Refining a minibinder against a transposase IS200-like protein

The starting design is a 72-residue, three-helix minibinder that sits across the strands and a terminal helix of its target, a transposase IS200-like domain-containing protein from Bacillota.

Target sequence: MDNSYHRHNRRKYSLKVHIVLVTKYRKQLLKGSIADDVKQKIFDIANTRGYEIITMETDHMHFLISYDTTDRVCDIVKIVKQETTYYLWQKYGSFLSKQYWKKRIFWSDEYFACSIGEVSSATIQKYIESQG

Starting binder: GFTKEQILRALRNTYKKFKRDVKGMNKAEKKAAAGYMYVIASRFKSEYGKEFPEVAEQANEYKDTAIDIFTQ

Computed backbone of the complex, before any changes:
């Protein structure tokens, strides 16, 4: 890799957003191989689309992603939901049909997106230090 | 480093502020505040939860509450 984003694009802005996705009806499905596959699929989507995954946690699906100013958060969420749902139904359709009867769904319609930056170790330390 | 008690106090005080603040909020504002509470609690868990299981437990409780709010 001979190209450095930071060296060549000083005026380009990388935006960061926390996204929290929740399974439809809050079913405890993000376990075992499904959790691993969702995580890997989100990384694959990010690589294809040029997003950078900064952090990811699977107890609920929470990830911090860096994206370009030409992208919209709503489109990123739509892409992630659609592609992970399609992928999971292809691989786990028999299991998922027992979980969701009427449609090939996986995620809740509601999600959270917040454009705060990374909540750093220093930020948490400041919260702790400010308690007196 | 910080004691378990210092960490729990900070986490609990953050939650108490969240609970106070949401009383005056509309639905969209409550969702945003709940999402932020989720992110903060998640960071407390990732930072201190292995060393202090009680912090992980408290953070998980607050994350579940936040999800209840932003998925309404």
């Amino acid at each position: 890799m001979d190209n450095s984003y930071h060296r060549h694009n000083r005026r380009k802005y990388s935006l960061k957003v926390h996204i929290v996705l929740v399974t439809k009806y809050r079913k405890q499905l993000l376990k075992g191989s499904i959790a691993d596959d969702v995580k890997q699929k989100i990384f694959d989507i990010a690589n294809t689309r040029g997003y950078e995954i900064i952090t990811m946690e699977t107890d609920h699906m929470h990830f911090l992603i860096s994206y370009d100013t030409t992208d919209r958060v709503c489109d990123i969420v739509k892409i992630v939901k659609q592609e992970t749902t399609y992928y999971l139904w292809q691989k786990y359709g028999s299991f998922l049909s027992k979980q969701y009867w009427k449609k090939r769904i996986f995620w809740s319609d509601e999600y959270f997106a917040c454009s705060i930056g990374e909540v750093s170790s220093a930020t948490i330390q400041k919260y702790i230090e400010s308690q007196g | 480093g910080f004691t378990k008690e210092q960490i729990l106090r900070a986490l609990r005080n953050t939650y108490k502020k969240f609970k106070r603040d949401v009383k005056g909020m509309n639905k969209a504002e409550k969702k945003a505040a709940a999402g932020y509470m989720y992110v903060i609690a998640s960071r407390f868990k990732s930072e201190y939860g292995k060393e202090f299981p009680e912090v992980a437990e408290q953070a998980n409780e607050y994350k579940d509450t936040a999800i209840d709010i932003f998925t309404q």

The binder's second helix lays Y38 and V39 on the target's strands, and R43, F44 and Y48 against target I124. Its first helix meets target I128 and Q131, while its third covers target V22, R26 and F112. All structures and binding effects here are computed, not measured. Each mutant is built from the current lead, the best binder so far, and compared with it.

Q: Would Y to R at position 38 and D to R at position 68 be a step backward?

A: Yes, predicted binding worsens. R38 still lies against target V20 and H60, but loses target H62. Position 68 trades a salt bridge with target R26 for a likely repulsion between positive charges. The starting design stays.

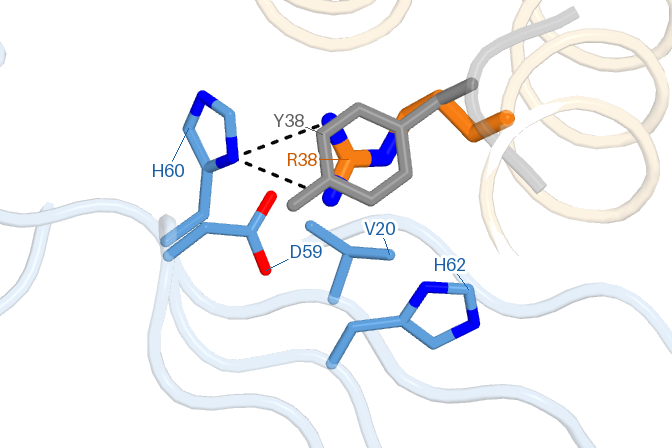
Y to R at position 38 near target V20, H60 and H62, with the old side chain gray, the new orange and target residues blue. Dashes in these pictures mark polar contacts in a single prediction; a bond that most other predictions lack is treated as absent in the text.

Q: Which direction does binding move with R to L at position 43 and F to M at position 44?

A: Upward, by prediction. L43 gives up a salt bridge to target E118 and a hydrogen bond to target V119, but gains packing against target H18, H62 and S120. M44 keeps target I124 and I128 while releasing Y127. Nonpolar packing may outweigh the lost polar bonds. Both substitutions are carried forward.

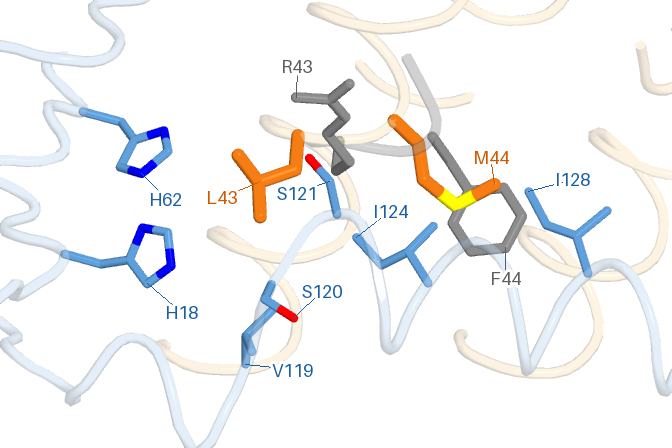
R to L at position 43 and F to M at position 44, near target H18, I124 and I128.

Q: Does the mutant with Y to A at position 38 and I to V at position 40 show enhanced affinity?

A: No, predicted affinity is comparable. A38 loses the ring's contacts with target V20 and H60, while V40 still reaches target V119. New contacts from binder K63 and D64 to target H60 may compensate. Neither substitution is kept.

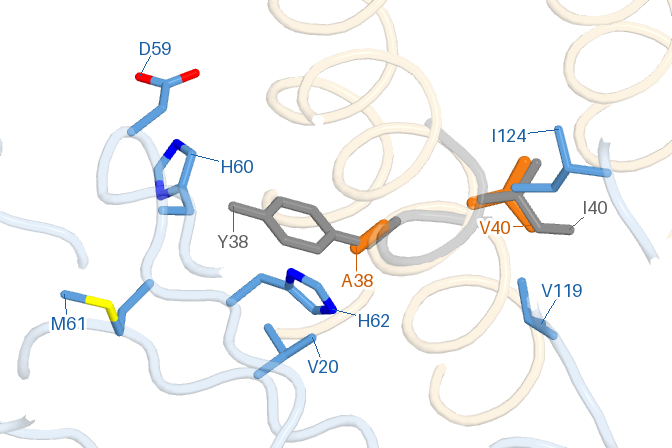
Y to A at position 38 and I to V at position 40, near target V20, H60 and V119.

Q: Tell me if G to A at position 35 and Y to F at position 48 compromise binding.

A: Yes, predicted binding is badly compromised. G35 only grazes target F112, whereas A35 rests against it. F48 keeps target I128 and adds I124. Even a methyl group may crowd position 35, though this pair cannot settle the cause. Both are dropped.

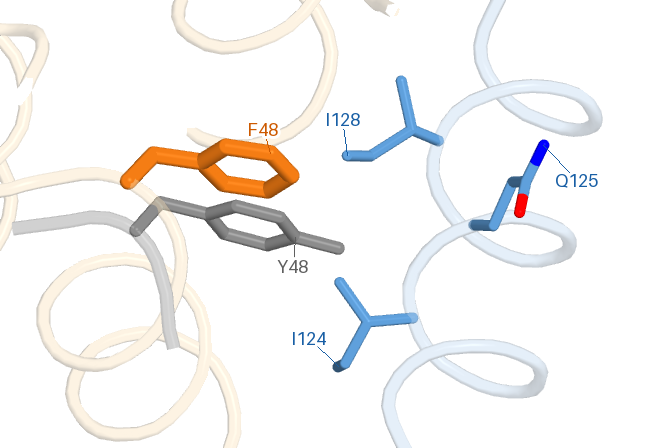
Y to F at position 48, near target I124, Q125 and I128.

Q: Would R to Q at position 9 and I to Y at position 67 set the binder back?

A: Yes, modelled binding worsens. Q9 loses arginine's hydrogen bond to the backbone of target Q131. The bulkier Y67 retains target V22 and H60 but loses R26. Either loss could matter, and the current lead stands.

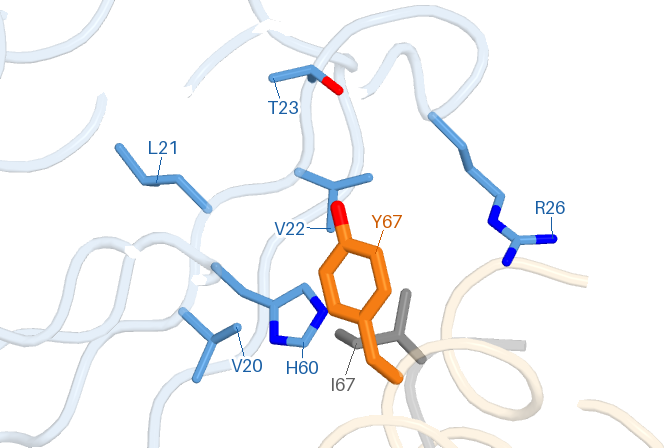
I to Y at position 67, near target V22, R26 and H60.

Q: Which way does binding move with T to H at position 14 and K to H at position 31?

A: Nowhere; the prediction stays flat. Position 14 goes from brushing target Y127 to packing against it with a backbone hydrogen bond. H31 replaces a salt bridge to target E110 with a hydrogen bond. Gain and loss may cancel, and neither substitution is kept.

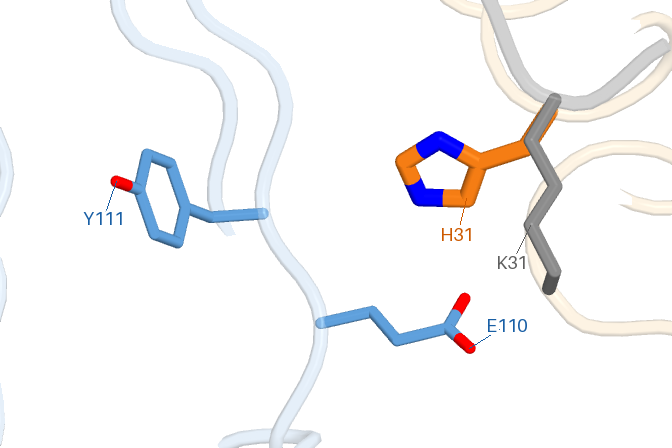
K to H at position 31, near target E110 and Y111.

Q: Do L to M at position 43 and M to F at position 44 enhance affinity over the current lead?

A: No, computed affinity is comparable. M43 loses target H62 but keeps H18, S120 and I124, while F44 regains target Y127. These sites seem to accept more than one hydrophobic pairing. L43 and M44 remain.

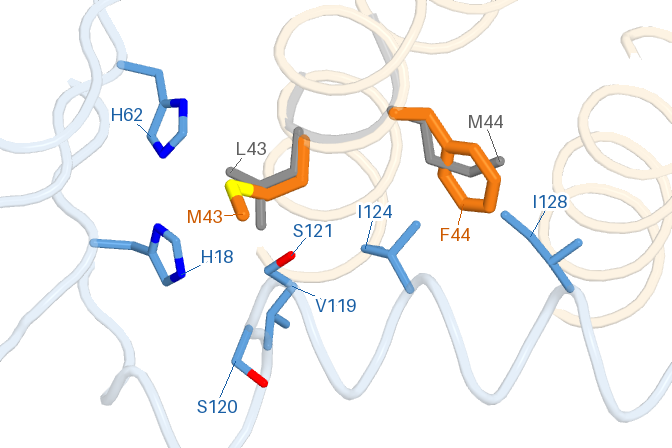
L to M at position 43 and M to F at position 44, near target H18, I124 and I128.

Q: Tell me whether A to L at position 10 and K to I at position 31 compromise binding.

A: Yes, predicted binding suffers. L10 puts more bulk against the same target residues, Y127 and I128. I31 touches target E110 but cannot pair with its charge, although binder K27 picks up a salt bridge there. Crowding or a nonpolar group beside an acid could be responsible. Both are discarded.

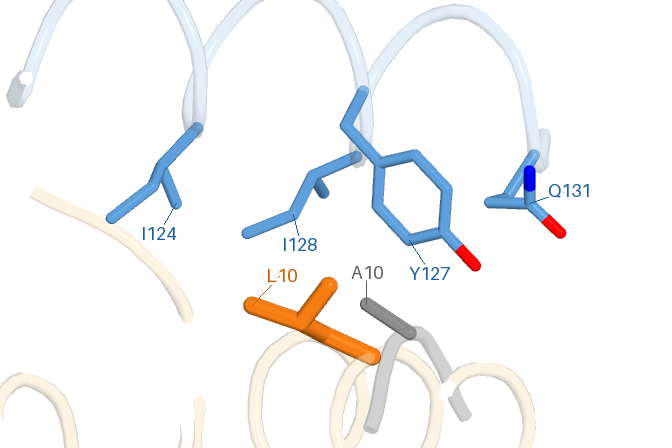
A to L at position 10, near target Y127, I128 and Q131.

Q: Would G to T at position 35 and F to Y at position 70 be a step backward?

A: Yes, predicted binding worsens sharply. T35 meets target F112, A113 and C114, while neighboring binder Y36 loses its packing against target F112, C114 and E118, suggesting that the helix is displaced. Y70 gains a hydrogen bond to target E110 but loses target Y111. Neither is retained.

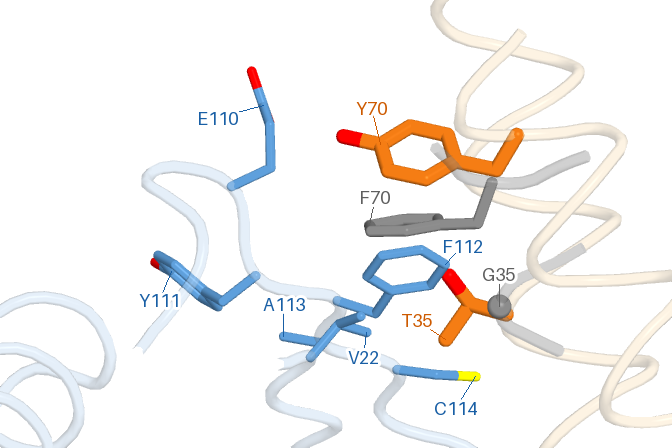
G to T at position 35 and F to Y at position 70, near target E110, F112 and C114.

Q: Which direction does binding move with V to Y at position 39 and I to N at position 67?

A: Steeply downward, by prediction. V39 nestles among target H18, H62, F112 and V119, and I67 covers target V22, R26 and H60. The mutant cannot be placed reliably, so its contacts are unknown. Tyrosine may be too large, or asparagine too polar. The current lead holds.

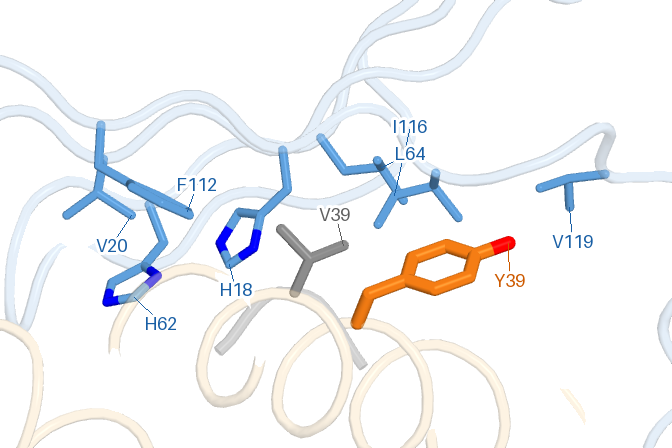
V to Y at position 39, near target H18, H62, F112 and V119.

Q: Does the mutant with A to R at position 32 and I to M at position 67 show enhanced affinity?

A: Yes, predicted affinity is enhanced. R32 skims target F112, as alanine does, and now also E118. M67 keeps isoleucine's partners, target V22, R26 and H60. The contacts do not clearly explain the gain, though charge attraction or methionine's flexibility might contribute. Both join the current lead.

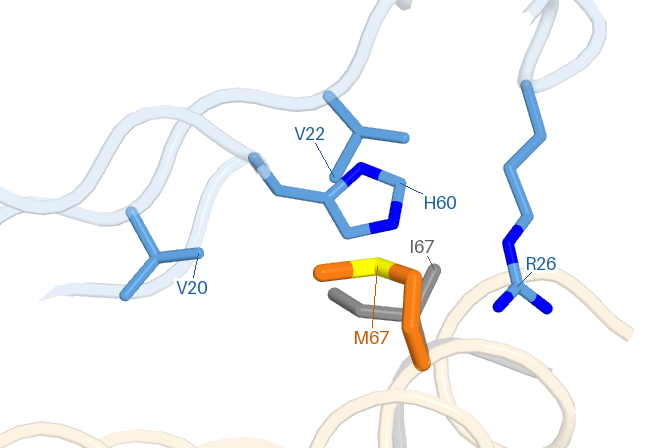
I to M at position 67, near target V22, R26 and H60.

Q: Tell me if L to K at position 43 and K to G at position 45 compromise binding.

A: Yes, modelled binding is compromised. K43 gains a hydrogen bond to target S121, but loses target H62 and brings charge beside nonpolar V119 and I124. G45 forfeits the salt bridge to target D59 and may loosen the helix. Neither is adopted.

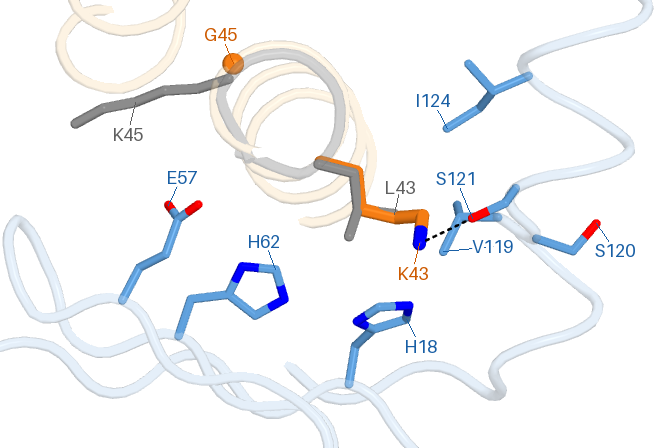
L to K at position 43 and K to G at position 45, near target E57, V119, S121 and I124.

Q: Would R to K at position 9 and E to D at position 47 be a step backward?

A: No, the prediction is more like standing still. Both preserve charge. K9 stays against target Q131 and hydrogen-bonds to its backbone, while D47 maintains the hydrogen bond to target S121. The current lead is unchanged.

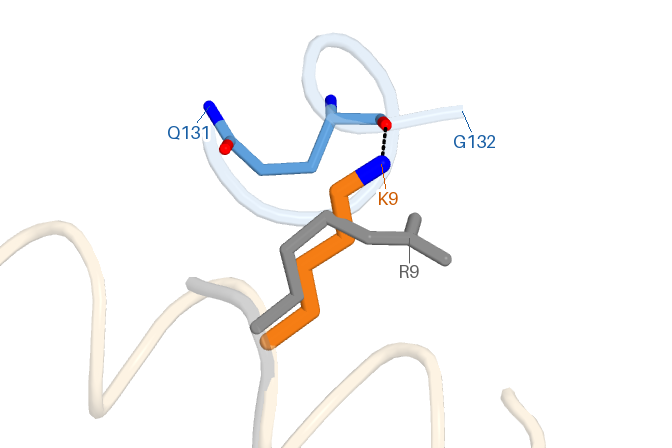
R to K at position 9, near target Q131 and G132.

Q: Where does binding go with I to M at position 7 and Y to F at position 48?

A: Nowhere; computed binding stays flat. M7 firms up a glancing contact with target I128, which position 48 touches with or without its hydroxyl. Tolerance of F48 here casts suspicion on A35 in their earlier pairing. Neither substitution is kept.

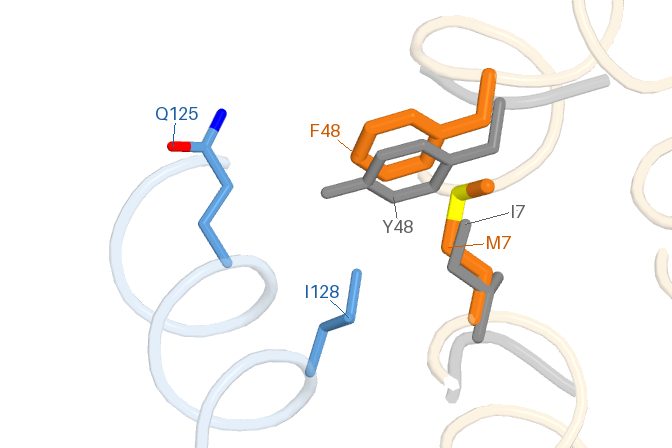
I to M at position 7 and Y to F at position 48, near target Q125 and I128.

Q: Do I to G at position 7 and G to L at position 35 enhance affinity?

A: No, predicted affinity is greatly diminished. G7 loses its light touch on target I128 and may weaken the first helix. L35 puts bulk against target F112, A113 and C114, where glycine makes almost no contact, again suggesting crowding. Both are dropped.

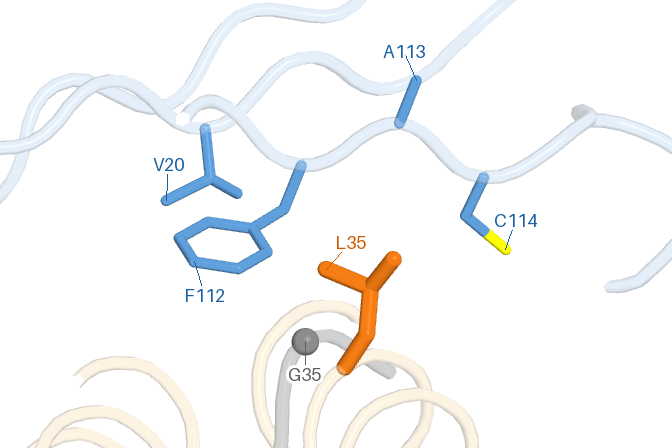
G to L at position 35, near target F112, A113 and C114.

Q: Tell me whether F to Y at position 2 and K to R at position 45 compromise binding.

A: No, predicted binding is intact. Y2 loses target Q125 but adds a hydrogen bond to target E129, and R45 moves the salt bridge from target D59 to E57. These look like even trades, and the current lead stays.

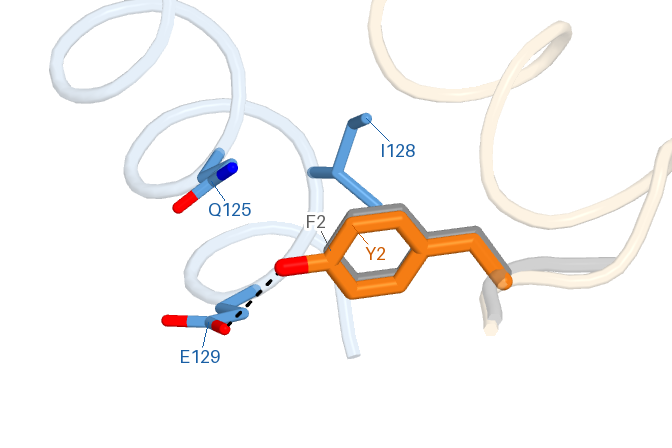
F to Y at position 2, near target Q125, I128 and E129.

Q: Would S to L at position 42 and E to D at position 47 be a step backward?

A: No, a predicted step forward. L42 gives up serine's hydrogen bond to target H62 and lies against both E57 and H62, perhaps filling the space better. D47 still bonds to target S121. It also appears in an earlier neutral pair, but neither substitution is tested alone. Both are carried forward.

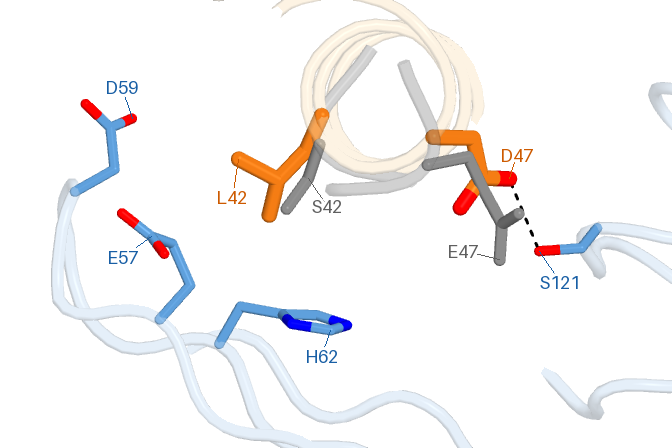
S to L at position 42 and E to D at position 47, near target E57, H62 and S121.

The best design overall carries R32, L42, L43, M44, D47 and M67. Its interface is confidently modelled, and it is predicted to bind far better than the start.

Final binder: GFTKEQILRALRNTYKKFKRDVKGMNKAEKKRAAGYMYVIALLMKSDYGKEFPEVAEQANEYKDTAMDIFTQ

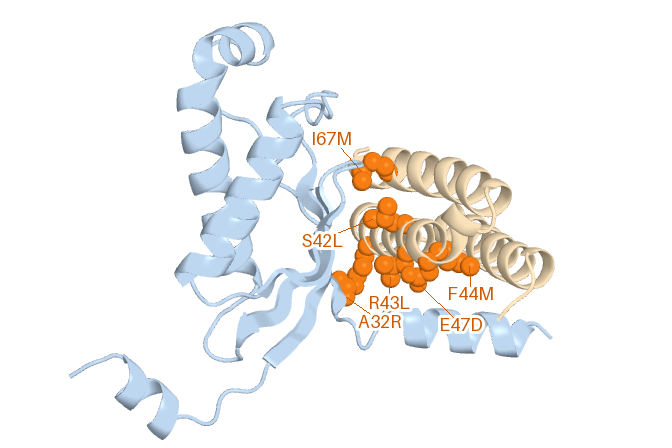
The final complex, with the target pale blue, the binder pale orange and side chains that differ from the start as orange spheres.

For this target, the predictions favor a hydrophobic face on the binder's second helix: compact V39 against target H18 and F112, L42 against target E57 and H62, and sizable nonpolar residues at positions 43 and 44 around target I124. The third helix adds flexible M67 over target V22 and aromatic F70 beside target F112. At the rim, the favored design complements charges, pairing binder K31, R32 and D68 with target E110, E118 and R26, respectively.

Because substitutions come in pairs, the cautions are inferences. The clearest is to keep glycine at binder position 35, since every replacement tried accompanies a large predicted loss. The predictions also argue against a large ring at position 39, positive charge at 43 or 68, and tyrosine or asparagine at 67.